# Antibody swaps against a Methylobacterium beta flower protein

The surface that this antibody Fv covered on its target, a 4-fold beta flower domain-containing protein from Methylobacterium, consisted mostly of loops. One carried an aspartate near hydrophobic side chains, and another was rich in threonine and glycine. All structures and binding effects described here were computed, and none was measured.

Target sequence: MIELFDREGREAAFCRDGHSVYLWDGTPAAYIDGDAVYAYSGRLIGWTRDGWISDEAGGRLLFEFDAVGGPEKPRRQTKTTAGPRGTKPAKGTPEPVSPRPAPSRAWSDRSFAELV

Starting antibody: VH: QVQLVESGGGVVRPGRSLRLSCAASGFTISDYIMNWVRQAPGKGLEWVAYISYYNGVQYYRDSVKGRFTISRDDSKNTLYLQMNSLRTEDTAVYYCARLRFYRSPYYDDDYFFDVWGLGTTVTVSS VL: DIVMTQSPLSLSVTPGEPASISCRSSQSLVEDDDDNYLDWYLQKPGHSPQLLIYLASNRASGVPDRFSGSGSGTEYTLKISRVEAEDVGVYYCMQILEAPLTFGQGTKLEIK

Folding the sequences together gives this model.
């Protein structure tokens, strides 16, 4: 299981199969296709790179333990238990992929939960 | 100090509606998965519904889908269960519950701790 | 839905003797060496349920060490090493791996 942490170091999401991202409460949140991250509506959330999930502008949303090349990683908070998994919805029609932004060392001004 | 208090139970005829309330104190309900669990007279525990904390996504047992709605009011720190089209088989004590949640005791005193209300009784009879 | 099956459904025990309660799930409650997503609850007569064991084997705060949980995958066991009068009630296992959450039928423990 890959654990994903927010800008405050809280466990925010998890991924078990490399493709399906759940919020930490178990809610299906997003899926990964190549480097692109989509909400289940099909809306492009952003991109994966070097252990980060970033928004469309390159602002950082979440990081895994081994993430490199972003803002200073906060101290990770104490582990809590992930919530029970909800049923994944059907994928909507994906948005066309836009060009990736330049890497940013800034956090996004939005949370991952707000974008999914 | 952490407490859940249910209210809104009563005796109603089939097909009627009731709204249960659960007032929480000592913790913020929007930080947790919050549940309704029921127990018919002389029967076992039955999970009814929960609401997730990130985006308020609701989950229900099949037998109540379309009839019951779980919700919360974060400004009042209160969980609700709207029960429509009640049936005799919905007769039970209804518990509001924050089921098992683990946190480190170093930063939070909620580790390994569930919270249940005392329950509110719903009786559906002709 | 994950079906939880408890055995026995009723248990009568002499004080000071051990008791054992089994819980079986219709599918594994463990994925990829993660925790076992199974909890045990006790409901004493006239009371709300209370957590005894979380994640199959961990005692909740304030639970006496005569209670222990074990198991993995689809098979789980709650043991009481020496039953006392205050242990009377109904014991439930519950899976928390996925929605909808499901309880076992309950095991009523009584004193002989």
């Amino acid at each position: 299981m890959i654990e994903l942490f927010d800008r405050e170091g809280r466990e925010a999401a998890f991924c078990r199969d490399g493709h399906s991202v759940y919020l930490w409460d178990g809610t299906p949140a997003a899926y990964i296709d190549g480097d692109a991250v989509y909400a289940y509506s099909g809306r492009l959330i952003g991109w994966t790179r070097d252990g980060w999930i970033s928004d469309e502008a390159g602002g950082r949303l979440l990081f895994e333990f081994d993430a490199v090349g972003g803002p200073e990683k906060p101290r990770r908070q104490t582990k809590t238990t992930a919530g029970p998994r909800g049923t994944k919805p059907a994928k909507g029609t994906p948005e066309p992929v836009s060009p990736r932004p330049a890497p940013s060392r800034a956090w996004s001004d939005r949370s991952f939960a707000e974008l999914v | 100090q952490v407490q859940l208090v249910e209210s809104g139970g009563g005796v109603v005829r089939p097909g009627r509606s009731l709204r249960l309330s659960c007032a929480a104190s000592g913790f913020t309900i929007s930080d947790y998965i919050m549940n309704w669990v029921r127990q018919a007279p002389g029967k076992g525990l039955e999970w009814v519904a929960y609401i997730s904390y990130y985006n308020g996504v609701q989950y229900y047992r099949d037998s109540v889908k379309g009839r019951f709605t779980i919700s919360r009011d974060d400004s009042k720190n209160t969980l609700y269960l709207q029960m429509n089209s009640l049936r005799t088989e919905d007769t039970a004590v209804y518990y509001c519950a924050r089921l098992r949640f683990y946190r480190s005791p170093y930063y939070d005193d909620d580790y390994f701790f569930d919270v249940w209300g005392l329950g509110t009784t719903v009786t559906v009879s002709s | 839905d994950i079906v939880m099956t408890q055995s026995p459904l009723s248990l009568s025990v002499t004080p000071g003797e051990p008791a054992s309660i089994s819980c079986r799930s219709s599918q594994s409650l463990v994925e990829d060496d993660d925790d076992n997503y199974l909890d045990w609850y006790l409901q004493k007569p006239g009371h709300s349920p209370q957590l005894l064991i979380y994640l199959a084997s961990n005692r909740a705060s304030g639970v006496p060490d005569r209670f222990s949980g074990s198991g993995s995958g689809t098979e789980y066991t709650l043991k009481i090493s020496r039953v006392e009068a205050e242990d009377v009630g109904v014991y439930y296992c519950m899976q928390i791996l996925e929605a909808p959450l499901t309880f076992g039928q309950g095991t009523k423990l009584e004193i002989k």

HC and LC mark the antibody's heavy and light chains, and residues without either label belong to the target. Numbering is sequential along each chain. The parent sequence means the best design so far.

1. HC p.Tyr54Asn replaced a ring that lay against Leu23, Trp24, Asp25 and Ala113, and HC p.Arg100Tyr replaced a hydrogen-bond partner of Thr81. Grafting both onto the starting sequence greatly loosened its predicted grip. No reliable pose emerged, so neither swap could be singled out.

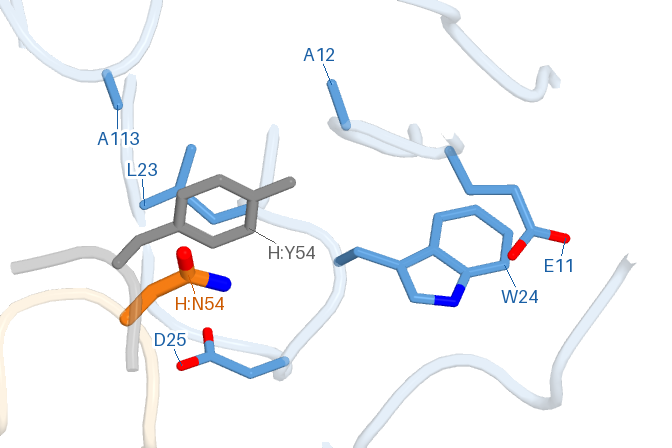
HC p.Tyr54Asn is shown with the old side chain gray, the new one orange, and target residues including Leu23, Trp24 and Asp25 blue. Each close-up shows one of several predicted models, with close polar atoms joined by dashes; the text counts only contacts that most of the models share.

2. HC p.Asn55Met changed a residue hydrogen-bonded to the Ala113 backbone, while HC p.Tyr102Ser removed a ring resting on Thr80. The predicted outcome for target engagement was an improvement, and this design became the parent sequence. HC Met55 nestled against Leu23 and Val116, plausibly a good match for its flexible, nonpolar side chain. HC Ser102 bonded to Thr80 through its own backbone, and its small size may have helped HC Phe101 settle onto Thr81, Gly83 and Pro84.

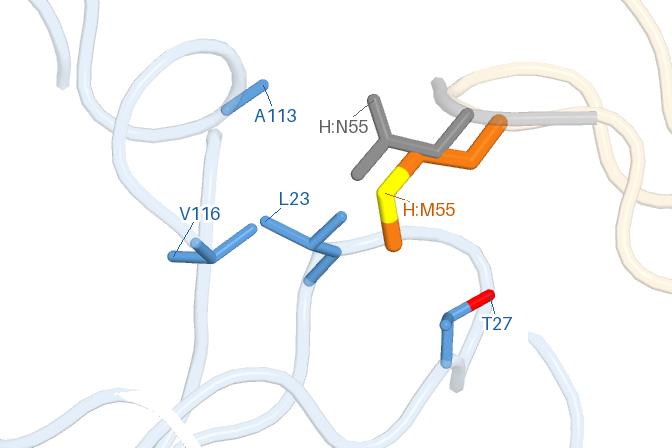
HC p.Asn55Met is shown with Leu23, Thr27, Ala113 and Val116.

3. HC p.Ser52Ile removed a hydroxyl bonded to Asp25, and HC p.Ser102Gly altered the partner of Thr80. Next to the parent sequence, this design was predicted to bind far worse. It could not be placed with confidence. Isoleucine cannot replace the hydroxyl's bond, and glycine may have made CDR-H3 too flexible.

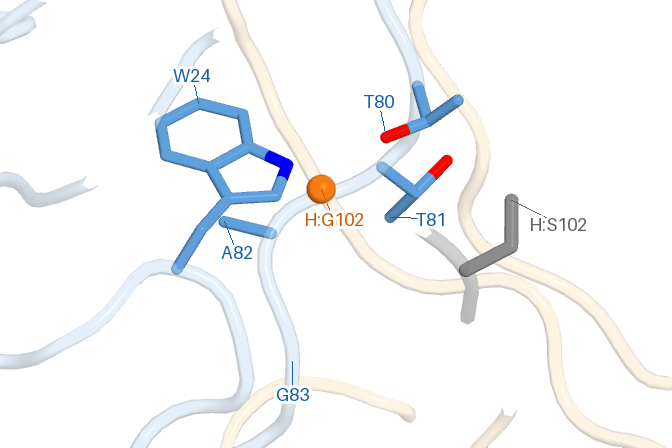
HC p.Ser102Gly is laid onto the earlier pose, near Thr80 and Thr81.

4. HC p.Ile33Lys put a charge where isoleucine had touched Asp25, and HC p.Ser102Leu added bulk beside Thr80. The modelled interface was far less stable, with no trustworthy pose to explain why. Offering aspartate an opposite charge was evidently not enough in this pairing.

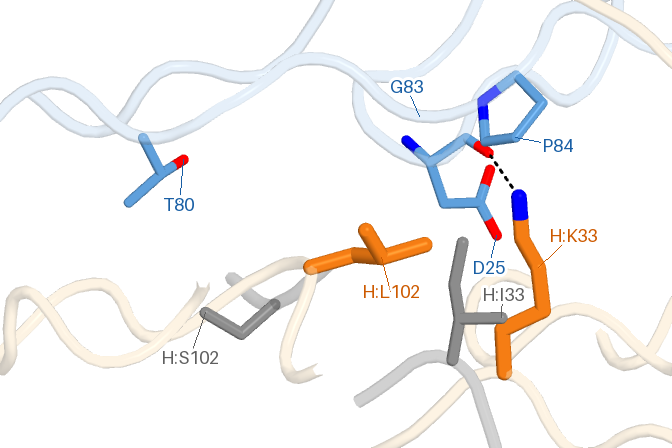
HC p.Ile33Lys and HC p.Ser102Leu appear with Asp25, Thr80, Gly83 and Pro84.

5. HC p.Tyr54Asn, at the Leu23 patch, came with LC p.Asp32Tyr, which replaced a residue bonded to Met1 and salt-bridged to Arg16. Relative to the parent sequence, predicted binding was far worse. HC Asn54 added a hydrogen bond to Asp25 but missed Trp24 and Ala113, while LC Tyr32 only grazed Met1. The extra bond apparently could not offset the losses.

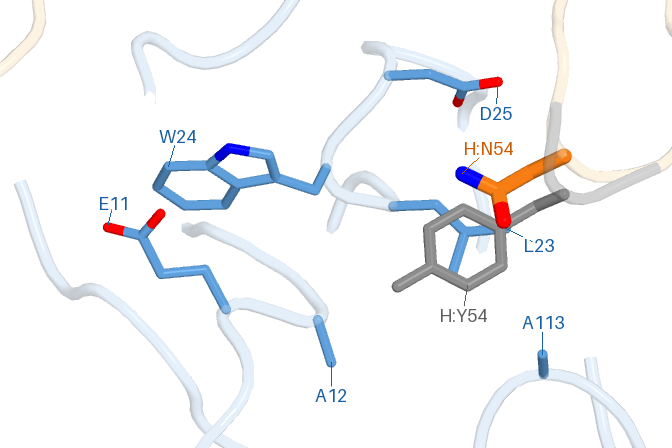
HC p.Tyr54Asn is shown with Leu23, Trp24, Asp25 and Ala113.

6. HC p.Arg100Val removed a hydrogen-bond donor to Thr81, and LC p.Asp35Glu lengthened a residue with no lasting target contact. Adding these swaps to the parent sequence sharply weakened its computed grip. The pose was uncertain, though the arginine was the likelier loss, since only it had held the target.

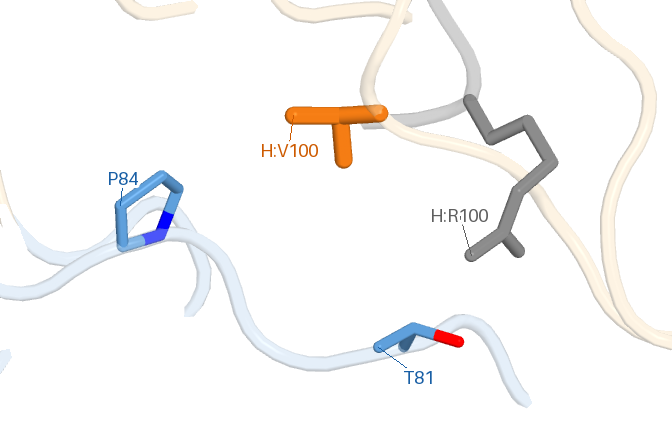
HC p.Arg100Val appears beside Thr81 and Pro84.

7. HC p.Tyr54Val and HC p.Phe101Met removed two rings, one on the Leu23 patch and one across Thr81, Gly83 and Pro84. The predicted result was a loss of engagement. HC Val54 kept Leu23 and Asp25 but gave up Trp24 and Ala113, and HC Met101 reached only Thr81. A flexible chain may cover a glycine-proline surface less well than a flat ring.

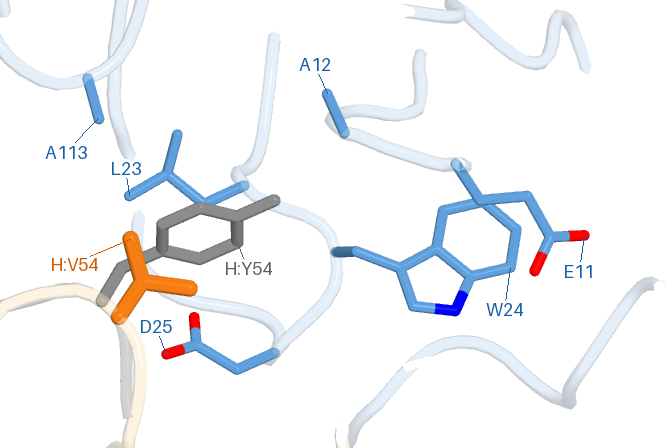
HC p.Tyr54Val is shown with Leu23, Trp24, Asp25 and Ala113.

8. HC p.Tyr54Asn, beside Leu23, was paired with LC p.Tyr37Glu, where tyrosine had leaned on and hydrogen-bonded to Arg16. This design was expected to bind far worse than the parent sequence. LC Glu37 and LC Asp34 both formed salt bridges with Arg16, but HC Asn54 missed Trp24 and Ala113, and HC Met55 left Val116. Salt bridges cost desolvation energy and may not have repaid the lost packing.

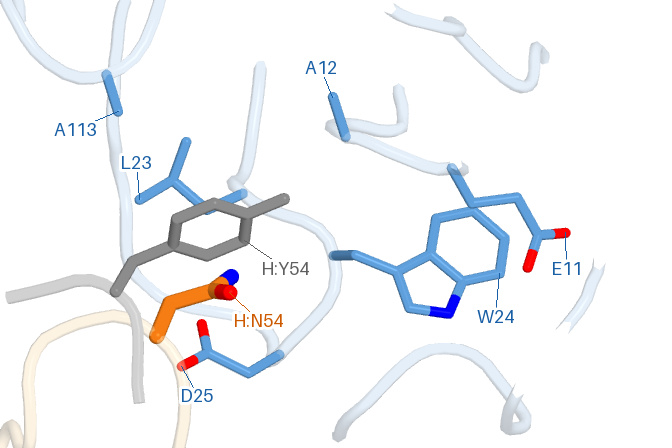
HC p.Tyr54Asn appears among Glu11, Leu23, Trp24 and Asp25.

9. HC p.Ser102Tyr restored the ring at a position bonded to Thr80, and HC p.Pro105Glu replaced a proline that brushed Gln77, Thr78 and Thr80. The predicted hold was much looser. HC Tyr102 lacked the backbone bond, HC Glu105 found no steady partner, and HC Phe101 slipped off Gly83 and Pro84, suggesting that the loop had shifted.

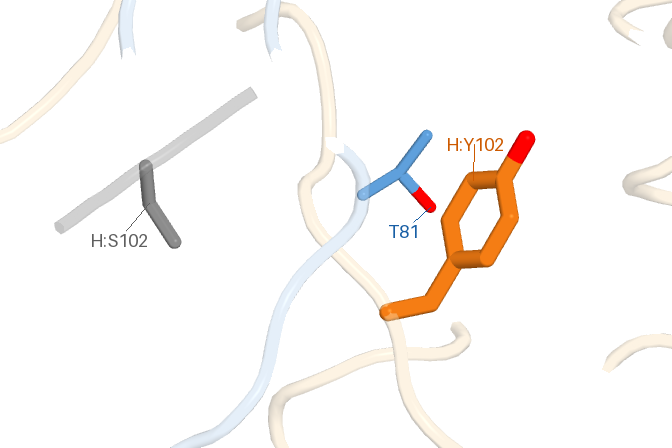
HC p.Ser102Tyr is shown near Thr81, with the old binder laid onto the new pose.

10. LC p.Tyr37Trp and LC p.Leu101Phe enlarged the residues touching Arg16 and Pro84, respectively. The interface was computed to be far less stable. No dependable pose was found, so crowding at either site remained only a guess.

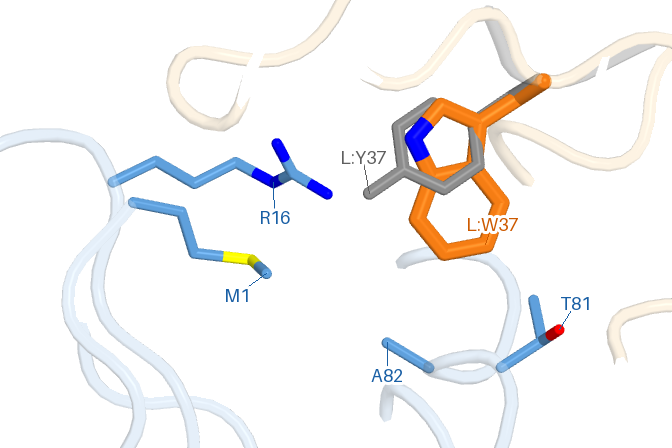
LC p.Tyr37Trp is laid onto the earlier pose, with Met1, Arg16, Thr81 and Ala82.

11. HC p.Pro105Thr replaced the proline skimming Gln77, Thr78 and Thr80, and LC p.Asp32Gln neutralized a salt-bridge partner of Arg16. Predicted binding was about the same, and the parent sequence was kept. The backbone of HC Thr105 bonded to Gln77 and Thr78, while LC Gln32 bonded to the Arg16 backbone. These gains may have balanced the lost salt bridge and Met1 contacts.

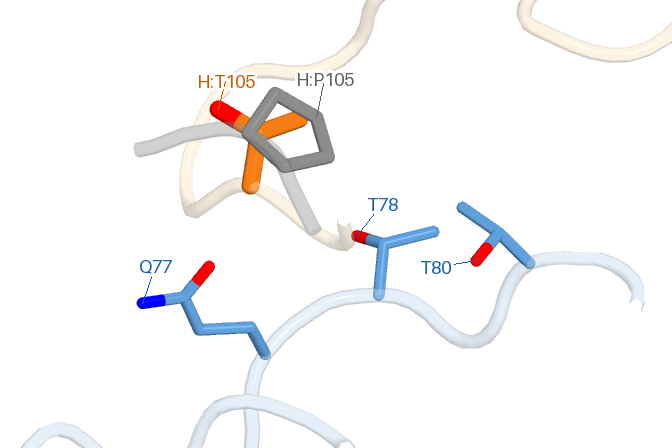
HC p.Pro105Thr appears with Gln77, Thr78 and Thr80.

12. HC p.Tyr54Val shrank the residue on the Leu23 patch, and LC p.Ile96Phe enlarged one that scarcely reached Thr81 and Pro84. Grafting them on improved the predicted grip, making this the new parent sequence. HC Val54 retained Leu23 and Asp25, and LC Phe96 pressed against Thr81. HC Tyr59 and HC Tyr106 gained hydrogen bonds to Thr27 and Arg10, respectively. The phenylalanine may have filled a gap, although neither swap was tried alone.

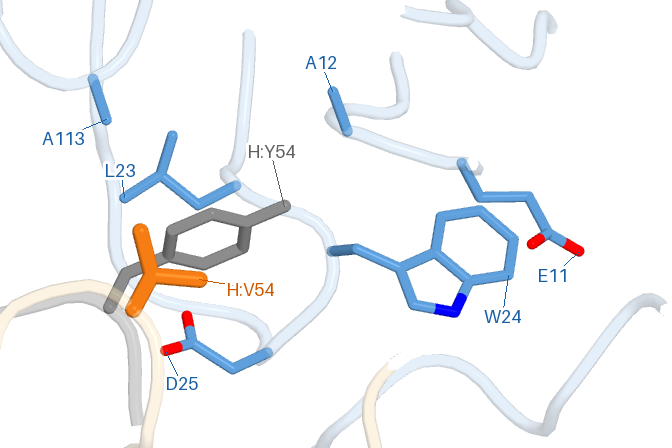
HC p.Tyr54Val appears among Glu11, Leu23, Trp24 and Asp25.

13. HC p.Arg100Val and HC p.Ser102Tyr changed residues hydrogen-bonded to Thr81 and Thr80, respectively. The outcome for modelled engagement was a loss. HC Val100 made no persistent contact, and the backbone of HC Tyr102 bonded to Thr81 instead of Thr80. HC Ser104 also lost Arg10 and Glu11, so the disturbance seemed to spread along CDR-H3.

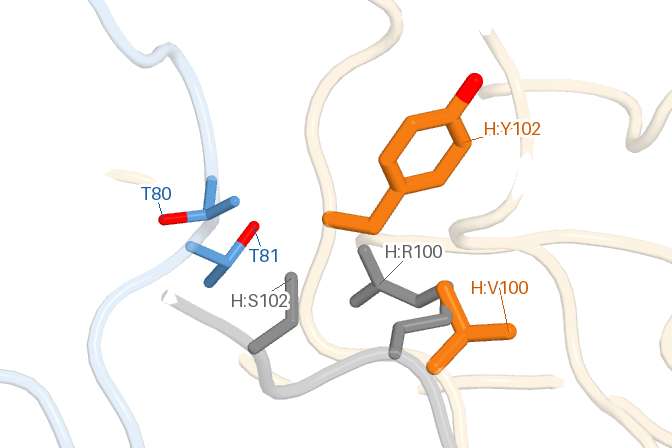
HC p.Ser102Tyr and HC p.Arg100Val are shown with Thr80 and Thr81, with the old binder laid onto the new pose.

14. HC p.Val54Arg put a long, charged side chain where valine had met Leu23 and Asp25, and LC p.Phe96Ile withdrew the ring from Thr81. Next to the parent sequence, this design was predicted to bind far worse, and it had no convincing pose. Earlier designs had docked with LC Ile96, which pointed to a poor fit for the arginine.

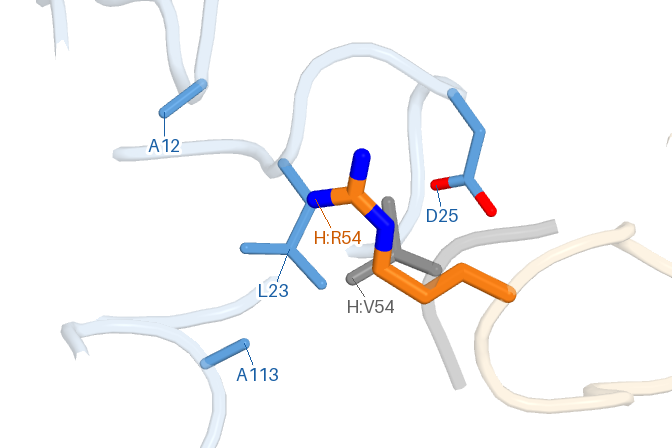
HC p.Val54Arg appears with Ala12, Leu23, Asp25 and Ala113.

15. HC p.Ser102Gly trimmed the partner of Thr80, and HC p.Asp110Val replaced an acid lightly touching Thr78. The effect was a much looser computed hold. HC Gly102 merely brushed Thr80, HC Val110 grazed Thr81, and HC Arg100 lost its bond to Thr81. Either original side chain may have helped maintain the loop's shape.

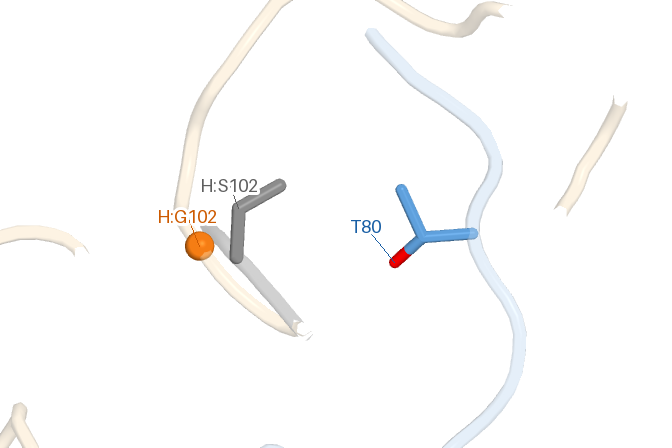
HC p.Ser102Gly is shown beside Thr80.

16. HC p.Ser102Tyr, at the Thr80 contact, came with HC p.Ser104Thr, where serine had touched Arg10 and bonded to Glu11 and the Thr78 backbone. The predicted interface was far less stable. HC Tyr102 rested on Thr80 without the backbone bond, and HC Thr104 kept only a faint contact with Thr78. This stretch of the loop seemed to have little room for added bulk.

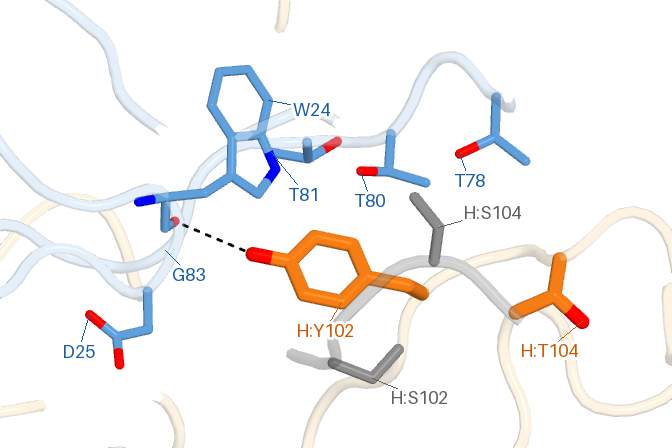
HC p.Ser104Thr and HC p.Ser102Tyr appear near Thr78, Thr80 and Thr81, with the old binder laid onto the new pose.

17. HC p.Val54Ala shortened the residue against Leu23 and Asp25, and LC p.Glu31Trp replaced one lying along Arg16. Relative to the parent sequence, predicted binding was worse. HC Ala54 kept only its backbone bond to Asp25. LC Trp31 spread over Met1, Phe14, Trp24 and Ala82, but LC Tyr37 lost its bond to Arg16, and LC Asp32 came close to the like-charged Glu3. These costs may have outweighed the new packing.

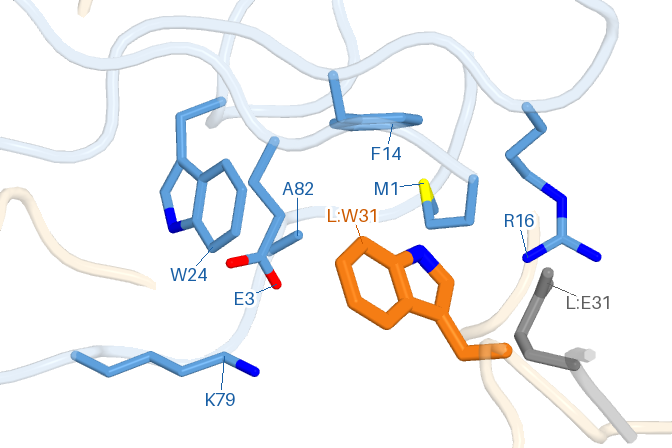
LC p.Glu31Trp is shown with Met1, Phe14, Arg16, Trp24 and Ala82.

Design 12 was the best overall, carrying HC p.Tyr54Val, HC p.Asn55Met, HC p.Tyr102Ser and LC p.Ile96Phe. It was predicted to bind far better than the starting antibody, and its interface was modelled with confidence.

Final sequence: VH: QVQLVESGGGVVRPGRSLRLSCAASGFTISDYIMNWVRQAPGKGLEWVAYISYVMGVQYYRDSVKGRFTISRDDSKNTLYLQMNSLRTEDTAVYYCARLRFSRSPYYDDDYFFDVWGLGTTVTVSS VL: DIVMTQSPLSLSVTPGEPASISCRSSQSLVEDDDDNYLDWYLQKPGHSPQLLIYLASNRASGVPDRFSGSGSGTEYTLKISRVEAEDVGVYYCMQFLEAPLTFGQGTKLEIK

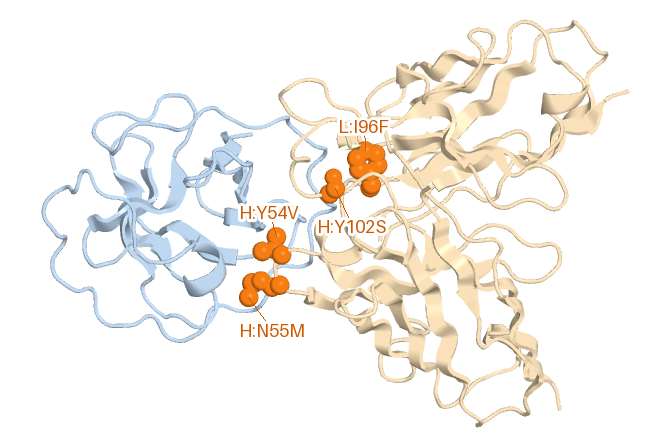
The final complex is shown with the target pale blue, the binder pale orange, and side chains that differ from the start as orange spheres.

Because the swaps came in pairs, the preferences at single positions remained inferences. Around Leu23 and Asp25, the predictions favored a small hydroxyl at HC 52 and nonpolar packing from HC Val54 and HC Met55. Along Thr78 to Pro84, they favored a hydrogen-bonding arginine at HC 100, aromatic rings at HC 101 and LC 96, and small serines at HC 102 and HC 104. LC Tyr37 held Arg16, HC Tyr50 and LC Leu101 met Pro84, and the CDR-L3 backbone paired with that of Arg85. The predictions disfavored designs with asparagine, arginine or alanine at HC 54, those with glycine or a bulky residue at HC 102, and those that gained a salt bridge at the expense of established packing.